# Maturing a minibinder against a TfoX N-terminal domain-containing protein

The target is a bacterial TfoX N-terminal domain-containing protein; the sequence shown may be one domain of it. The binder is a minibinder of 79 residues.

Target sequence: MKTPASSNRPRPDPEFPAWVCEQLAELPALKSRPMFGAHGLYSGETFFGIVWQGTLYFRTSPATVADYDAADAGWFQPNPQQALKTYREVPTKVLDHRATLVAWARRALVS

Starting binder sequence: QNALAREIKRLAEQIFEMYFNGNPDKTEIRKLIYRFKEAYQKFEEEPDGSEEEINEADKYYLKLLLMASEHADDFSVVQ

Structure prediction before any mutation:
Amino acid sequence: MKTPASSNRPRPDPEFPAWVCEQLAELPALKSRPMFGAHGLYSGETFFGIVWQGTLYFRTSPATVADYDAADAGWFQPNPQQALKTYREVPTKVLDHRATLVAWARRALVS
Amino acid sequence: QNALAREIKRLAEQIFEMYFNGNPDKTEIRKLIYRFKEAYQKFEEEPDGSEEEINEADKYYLKLLLMASEHADDFSVVQ
């Protein structure tokens, strides 16, 4: 499927992790591993993101966090009291454009 | 090698080994979780570890939070 609207299509929860991996397939040795009800994302041996409950999070760094802040991206917070703020939600506008999504993933790998 | 990063890794590996080996001692896992949180907080406040050590510590904390979300009554990381 090659339509611009593919990123606007509803992403069924059971297929979203596979869809993410398909978008990121050009990353070196991309793989997804189960992780307590989430999917951990690796490029080679480098862990850089998760898919949890239909949301994609990338690892951030001082070099990238401003772009997430500018998009008002949430962070990984599985309960009201605990968060890991170095993992941020990938903005919808980034998900909507494969080349942008890949570029953001590459920045998560460099940290 | 950063001492807090080593402690974080050791505690995480111990927690997950007990979790995946079947009948875990819930009281012992909760004690290990508390010690993990203490080490991680100190590491987070003044991390002088390598980039690899920082990323690995964050991965362990993320896994711990996911485990607690799946089993909140048994292994809460909060409360």

The site on the target combines strands and loops. Its middle is greasy: M35, F36, A38, F47, I50, W52, F76, P78 and L84. Around this lie groups that can hydrogen-bond or carry charge, among them Q53, R59, N79, Q82, T86 and S111. The starting binder covers the site mostly with helix 3, where L62, L65 and L66 face the greasy middle, D58 and N55 reach T86 and R59, and E51 rests on S111. From helix 1, F16, Y19 and F20 lean on F36.

Each candidate below is the current lead plus a few swaps. The structures are computed models, and the binding outcomes are likewise a model's scoring of each interface, not measurements. Try to guess each result from the swaps before reading on.

1. The first candidate carries F16G + E51K + L66Q. Its predicted affinity decreases greatly, so the starting design remains the current lead. In the lead, F16 on helix 1 rests on target F36, E51 on helix 3 touches S111, and L66 on helix 3 sits among M35, F36, A38, W52 and F76. The model finds no placement of the new binder that it trusts, so the new contacts can't be read. A likely factor is that glutamine is polar while the pocket around position 66 is mostly greasy, though three swaps share the result.

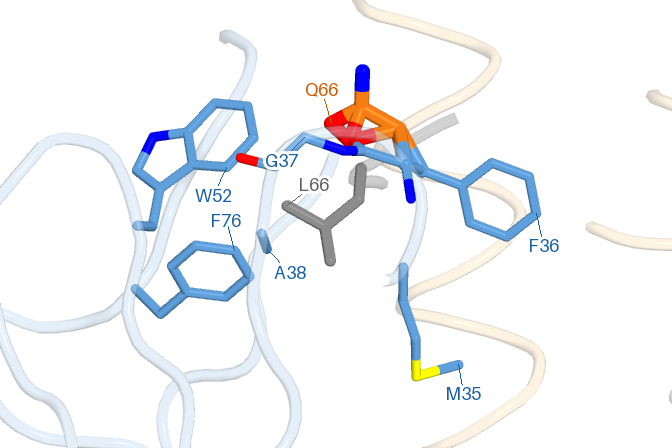
Close-up of L66Q, with the old side chain in gray, the new one in orange and target residues M35, F36, G37, A38, W52 and F76 in blue. Throughout, dashed lines are the polar contacts of just the one model drawn; the text goes by what most predictions agree on, which may be fewer bonds.

2. Next comes K63R + L65I + Q79M, with two swaps on helix 3 and one in the tail loop. This candidate ranks lower, and the lead stays. K63 lies against target M35 and F36, whereas R63 keeps only M35. I65 holds the same neighbors as L65: F76, P78 and Q82. M79 gains contact with Q82, including a hydrogen bond from its own backbone, and N55 now bonds to the backbone of F47. Against those gains, D58 loses its hydrogen bond to T86. The losses at F36 and T86 may outweigh the gains, but the contacts alone don't settle it.

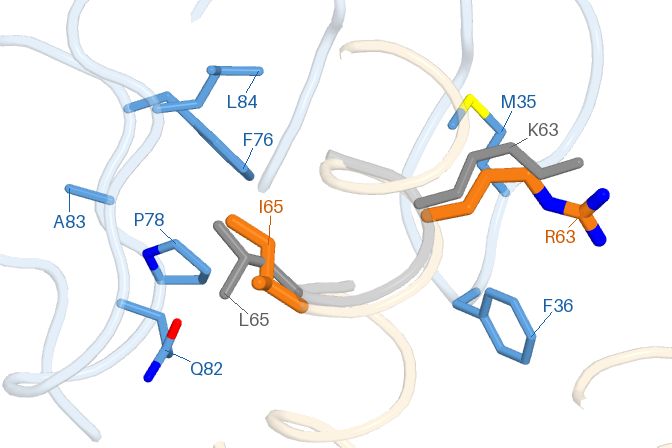
Close-up of L65I and K63R beside target residues M35, F36, F76, P78, Q82, A83 and L84.

3. This candidate combines K37A + D58L + L66Y + M67Y. By the model it is far less likely to bind, and the lead is unchanged. K37 on helix 2 only grazes target Q82. The other three are on helix 3: D58 touches L84 and hydrogen-bonds to T86, L66 fills the greasy middle, and M67 rests on F36. Again no trustworthy placement emerges. One plausible cost is at position 58, where leucine's side chain cannot hydrogen-bond to T86 as aspartate does, but the four swaps are not separated.

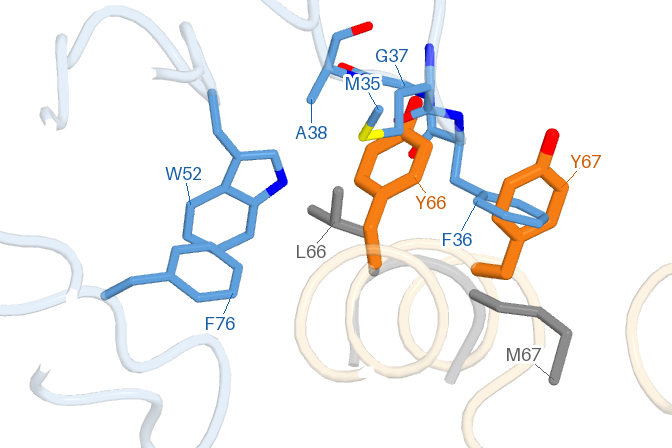
Close-up of L66Y and M67Y, with the variant laid onto the earlier design's pose, near target residues M35, F36, G37, A38, W52 and F76.

4. Here the swaps are F16E + K59M + L62A + S69Y. Predicted affinity increases, and this candidate becomes the current lead. E16 still lies against target F36, and M59 still covers F47, now without a charge. A62 gives up the firm contacts of L62 with I50, F76, L84 and Y87, keeping only light touches. S69 had merely brushed W52 and P78; Y69 rests on both and hydrogen-bonds to Q53. Elsewhere, N55 bonds to the backbone of F47, and L65 gains A83 and a backbone hydrogen bond to N79, while Y19 and L66 lose F36. Tyrosine's ring and hydroxyl probably help at position 69, though no variant tests that swap alone.

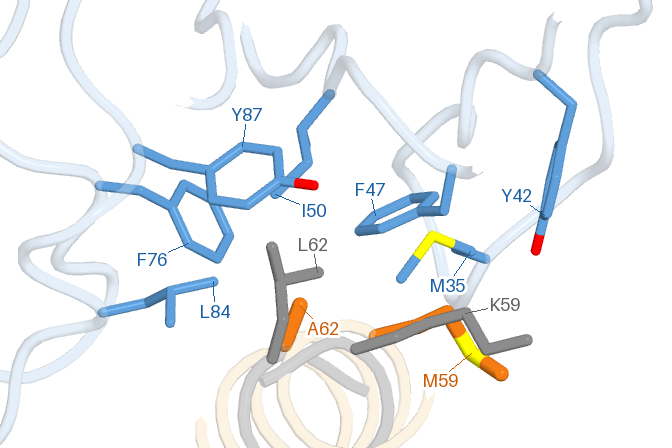
Close-up of L62A and K59M beside target residues M35, Y42, F47, I50, F76, L84 and Y87.

5. The new lead now receives I15L + A72G + V77L. The result ranks higher, and all three swaps are carried forward. Position 15 on helix 1 and position 72 in a loop have no steady contact with the target before or after. V77, in the tail loop, has none either, but L77 settles against target N79 and Q82. Y19 also regains F36, and Y61 picks up A83. Leucine is longer than valine, which may be what lets position 77 reach the target; the shares of the other two swaps remain unknown.

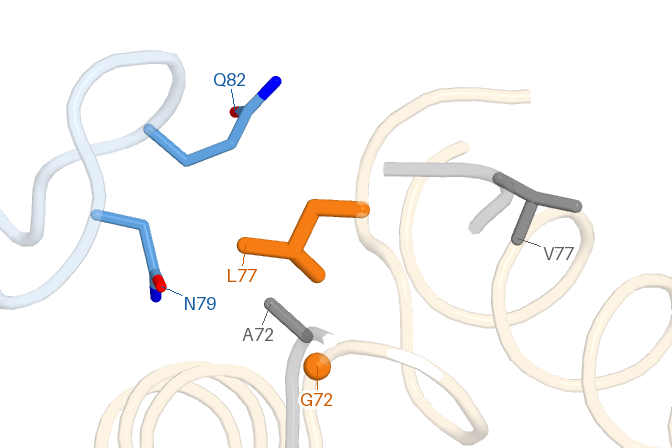
Close-up of V77L and A72G, with the old binder laid onto the new pose, near target residues N79 and Q82.

6. Four helix 3 positions change together in D58A + M59Q + L65T + L66T. The candidate is much less likely to bind, by the model, so the lead holds. In the lead, D58 bonds to target T86, M59 covers F47, L65 spans F76, P78, Q82, A83 and L84, and L66 sits in the greasy middle. The model no longer commits to a placement. Threonine is smaller and more polar than leucine, so the two leucine swaps plausibly remove greasy contact, but all four are entangled.

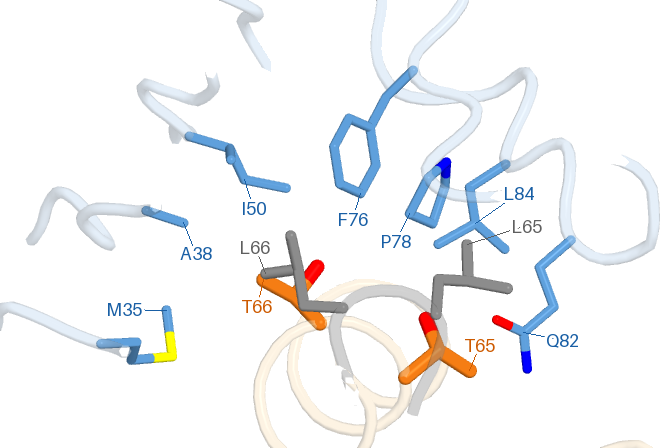
Close-up of L66T and L65T beside target residues M35, A38, I50, F76, P78, Q82 and L84.

7. The swaps are N23D + S50T + M67V. Predicted affinity drops sharply, and the lead stays. Positions 23 and 50 are in loops without steady target contact, before or after. On helix 3, V67 still rests on target F36, just as M67 did. Some neighbors slip: Y61 loses A83, L65 loses Q82 and L77 loses N79. These changes don't clearly explain so large a fall.

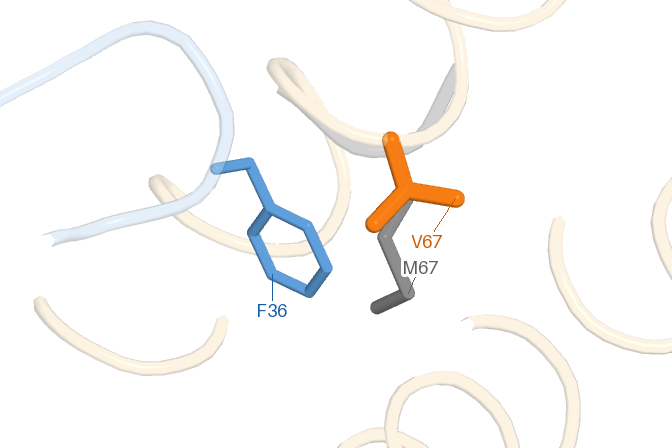
Close-up of M67V beside target residue F36.

8. Now the lead takes E16I + D58S + A68N + L77H. It ranks far lower and is set aside. I16 no longer holds target F36, and H77 loses both N79 and Q82. S58 merely skims L84, T86 and Y87, where D58 had a firm contact and a hydrogen bond. N68, like A68, makes only light contact, and A62 lets go of F76. Serine is smaller than aspartate and uncharged, which fits the weaker hold at position 58, although losses elsewhere may matter as much.

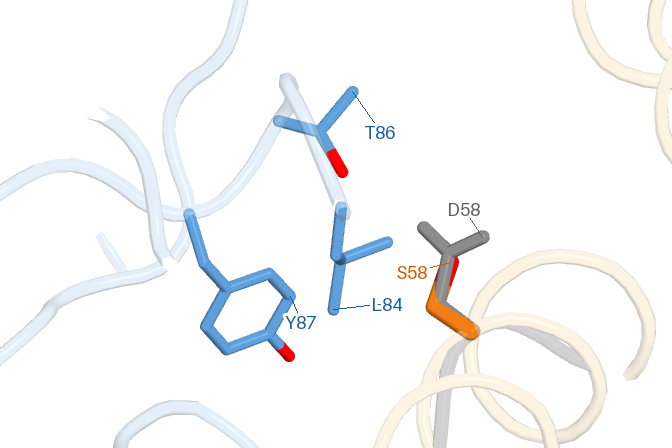
Close-up of D58S beside target residues L84, T86 and Y87.

9. D58E + A68N + E70K places all its swaps on helix 3. The model makes this candidate far less likely to bind, and the lead is kept. Yet E58 looks well connected: it keeps target L84 and the hydrogen bond to T86, and adds Y87 and a salt bridge with R59. N68 grazes N79 as A68 did, and K70 still lies on F36, with its charge reversed. Y61 loses A83, A62 loses F76 and L77 loses N79. The listed contacts don't account for the size of the drop, a reminder that more contacts need not mean a better prediction.

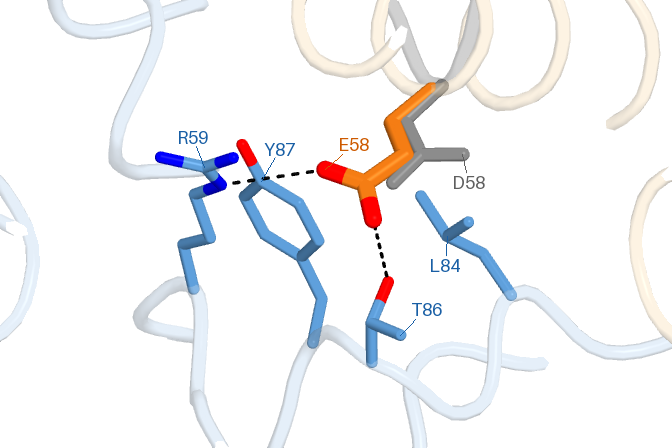
Close-up of D58E beside target residues R59, L84, T86 and Y87.

10. This candidate tries F20D + E51A + M67V + E70Y. Its predicted affinity decreases by a wide margin, leaving the lead in place. On helix 1, F20 rests on target F36, but D20 makes no steady contact. On helix 3, A51 trades S111 for a backbone hydrogen bond to R59, V67 keeps F36, and Y70 adds G37 and a hydrogen bond to W52. N55 gains a bond to Y87 but leaves F47, M59 reaches Y42, and Y61 and L77 lose A83 and N79. A charged aspartate is a poor substitute for an aromatic ring beside F36, which may contribute.

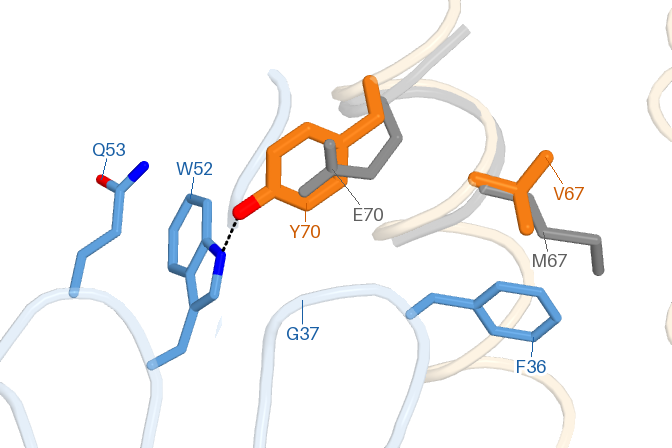
Close-up of E70Y and M67V beside target residues F36, G37, W52 and Q53.

11. The next set is E16N + K37D + L65F + E70R. It ranks far lower, and nothing is carried forward. N16 only brushes target F36, while D37 grazes Q82 much as K37 did. F65 keeps every side neighbor of L65 but loses the backbone hydrogen bond to N79. R70 still rests on F36. Binder residues F75 and S76 gain contacts with N79, Q82 and Q81, but D58 loses T86, Y61 loses A83 and L77 loses N79. The missing hydrogen bonds may be part of the cost.

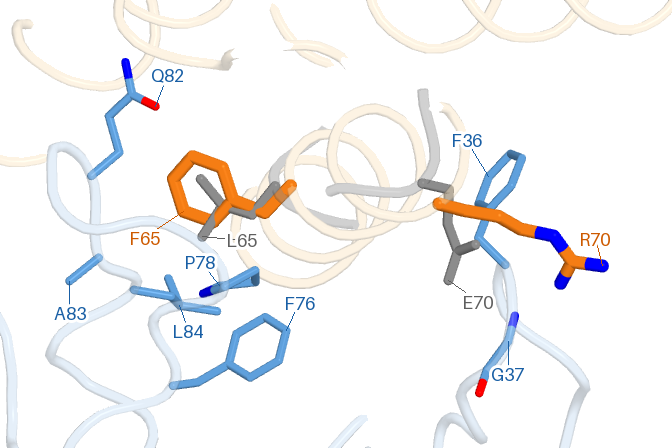
Close-up of L65F and E70R beside target residues F36, G37, F76, P78, Q82, A83 and L84.

12. Helix 3 changes at four places with E51T + D58I + M59Y + K63L. By the model, binding becomes far less likely, and the lead remains. Y59 gains much: hydrogen bonds to target R33 and to the backbone of P34, plus contact with R33, M35, Y42 and F47. I58 touches F47, L84 and Y87 but gives up the bond to T86. T51 leaves S111, and L63 keeps M35 but not F36. E16 and Y19 also lose F36, and Y61 loses A83. Binder E52 now sits close to target E45; two negative charges repel, a possible penalty.

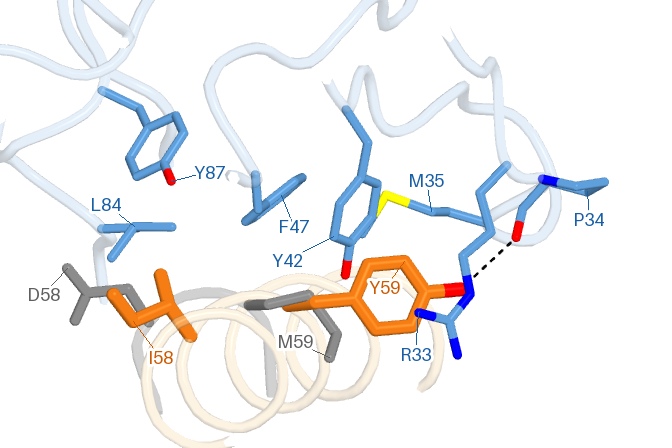
Close-up of M59Y and D58I beside target residues R33, P34, M35, Y42, F47, L84 and Y87.

13. Y19A + Y40Q + K63S + Y69F spans all three helices. Predicted affinity falls steeply, and the lead stands. In the lead, Y19 on helix 1 and K63 on helix 3 both touch target F36, Y40 on helix 2 grazes L84, and Y69 on helix 3 covers W52 and P78 while bonding to Q53. For the variant, no dependable placement appears. Alanine has no ring to set against F36, one plausible cost among four swaps.

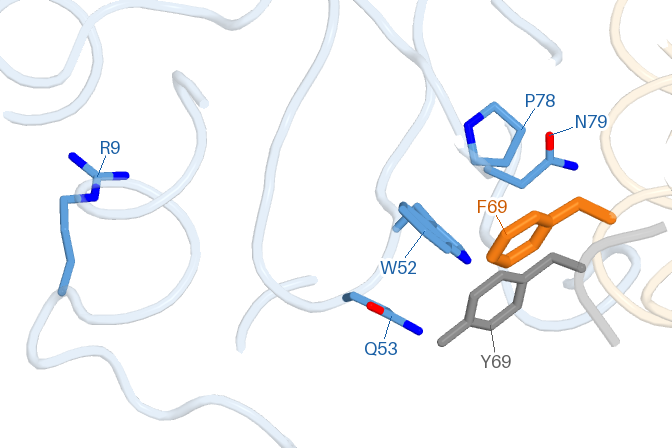
Close-up of Y69F near target residues R9, W52, Q53, P78 and N79.

14. The swaps here are E51D + Y61F + Y69F + L77F. This candidate ranks far lower, so the lead is retained. F69 still covers target W52 and P78 but loses the hydrogen bond to Q53. F61 keeps L84 but loses A83 and its bond to Q82. D51 and F77 have no steady contact, and F20, D58 and L65 lose F36, T86 and L84 respectively. Phenylalanine lacks tyrosine's hydroxyl, which explains the two lost side-chain bonds and may explain some of the decline.

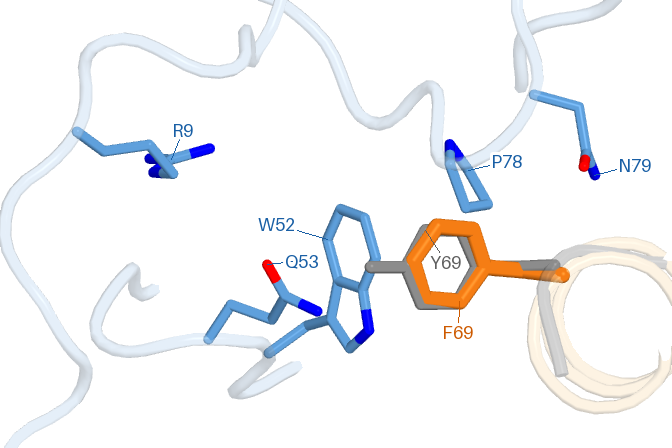
Close-up of Y69F in its second appearance, near target residues R9, W52, Q53, P78 and N79.

15. K26E + D58E + A68N revisits two earlier swaps, adding one on helix 2. Its predicted affinity decreases, less severely than in the candidates just before it, and the lead is unchanged. Position 26 has no steady target contact either way. E58 again pairs with target R59, touches L84 and Y87 and bonds to T86, while N68 only grazes N79. Y61 loses A83 and L77 loses N79. Those small losses may count, but the contacts give no clear reason.

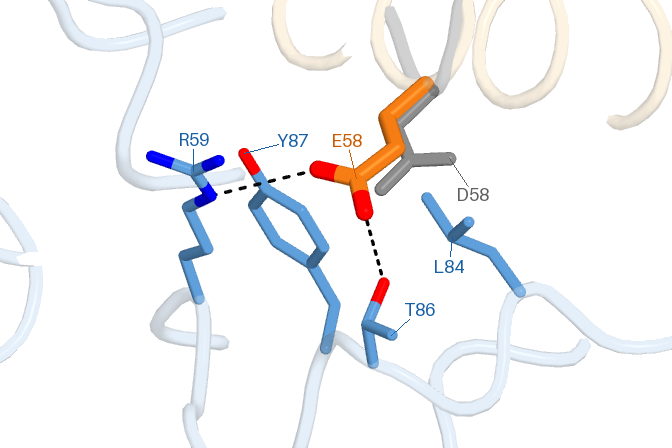
Close-up of D58E, here combined with K26E and A68N, beside target residues R59, L84, T86 and Y87.

16. The last candidate is A12I + N23D + D58E + A68N. It is less likely to bind, by the model, and does not replace the lead. Positions 12 and 23 make no steady target contact. E58 touches target L84 and Y87 and bonds to T86, this time without the salt bridge to R59, and N68 now rests on N79. In exchange, E16 loses F36, E51 loses S111 and Y61 loses A83. The scattered losses may outweigh the gain at N79, though this is uncertain.

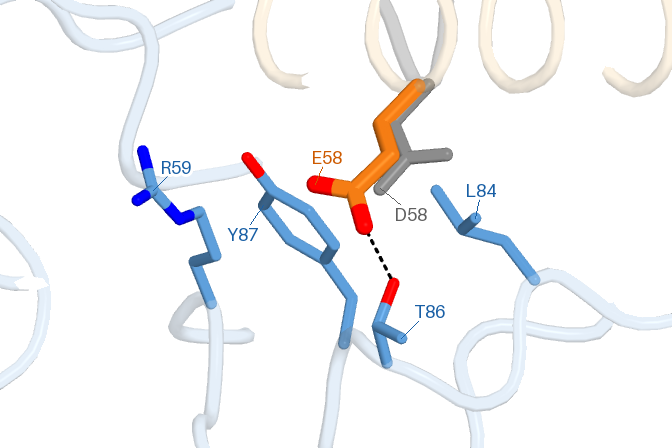
Close-up of D58E, here combined with A12I, N23D and A68N, beside target residues R59, L84, T86 and Y87.

The overall best is therefore the lead set by the fifth candidate. It differs from the start by I15L + F16E + K59M + L62A + S69Y + A72G + V77L, and the model ranks it far higher than the starting design.

Final binder sequence: QNALAREIKRLAEQLEEMYFNGNPDKTEIRKLIYRFKEAYQKFEEEPDGSEEEINEADMYYAKLLLMAYEHGDDFSLVQ

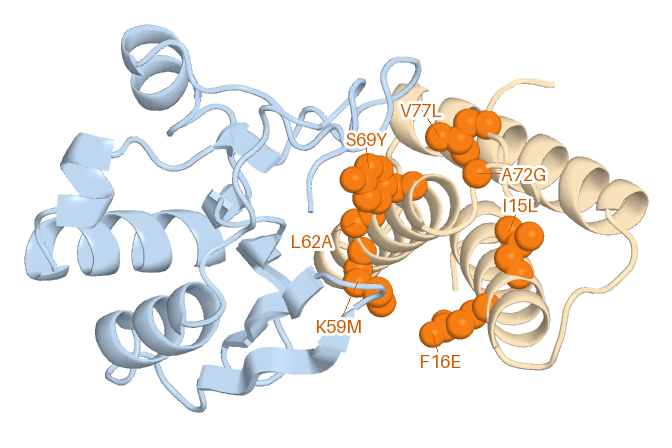
The whole final complex, with the target in pale blue, the binder in pale orange and the side chains that differ from the start as orange spheres.

**What this target wants from a binder**

The predictions favor a greasy core on helix 3. Leucine at 66, among M35, F36, A38, W52 and F76, is the clearest case: glutamine, tyrosine and threonine all appear in candidates with no trusted placement. Leucine at 65 is also favored, since isoleucine, threonine and phenylalanine each come with a lower rank. Position 62 tolerates alanine in the best design.

Around that core, the predictions favor specific polar partners. Aspartate at 58 serves L84 and T86, and every replacement tried, even glutamate with its added contacts, ranks lower in company. Tyrosine at 69 combines a ring for W52 and P78 with a hydroxyl for Q53. Tyrosine at 61 likewise reaches Q82, and glutamate at 51 rests on S111.

Near F36, keep Y19, F20, K63, M67 and E70; glutamate at 16 is accepted too. At 59, uncharged methionine suits F47, and at 77 leucine suits N79 and Q82.

Avoid polar swaps in the greasy core, loss of the bonds to T86 and Q53, and new negative charge near E45. Do not judge a swap by its contact list alone. Nearly all of these lessons come from swaps made together, so they are leads for single-swap tests, not settled rules.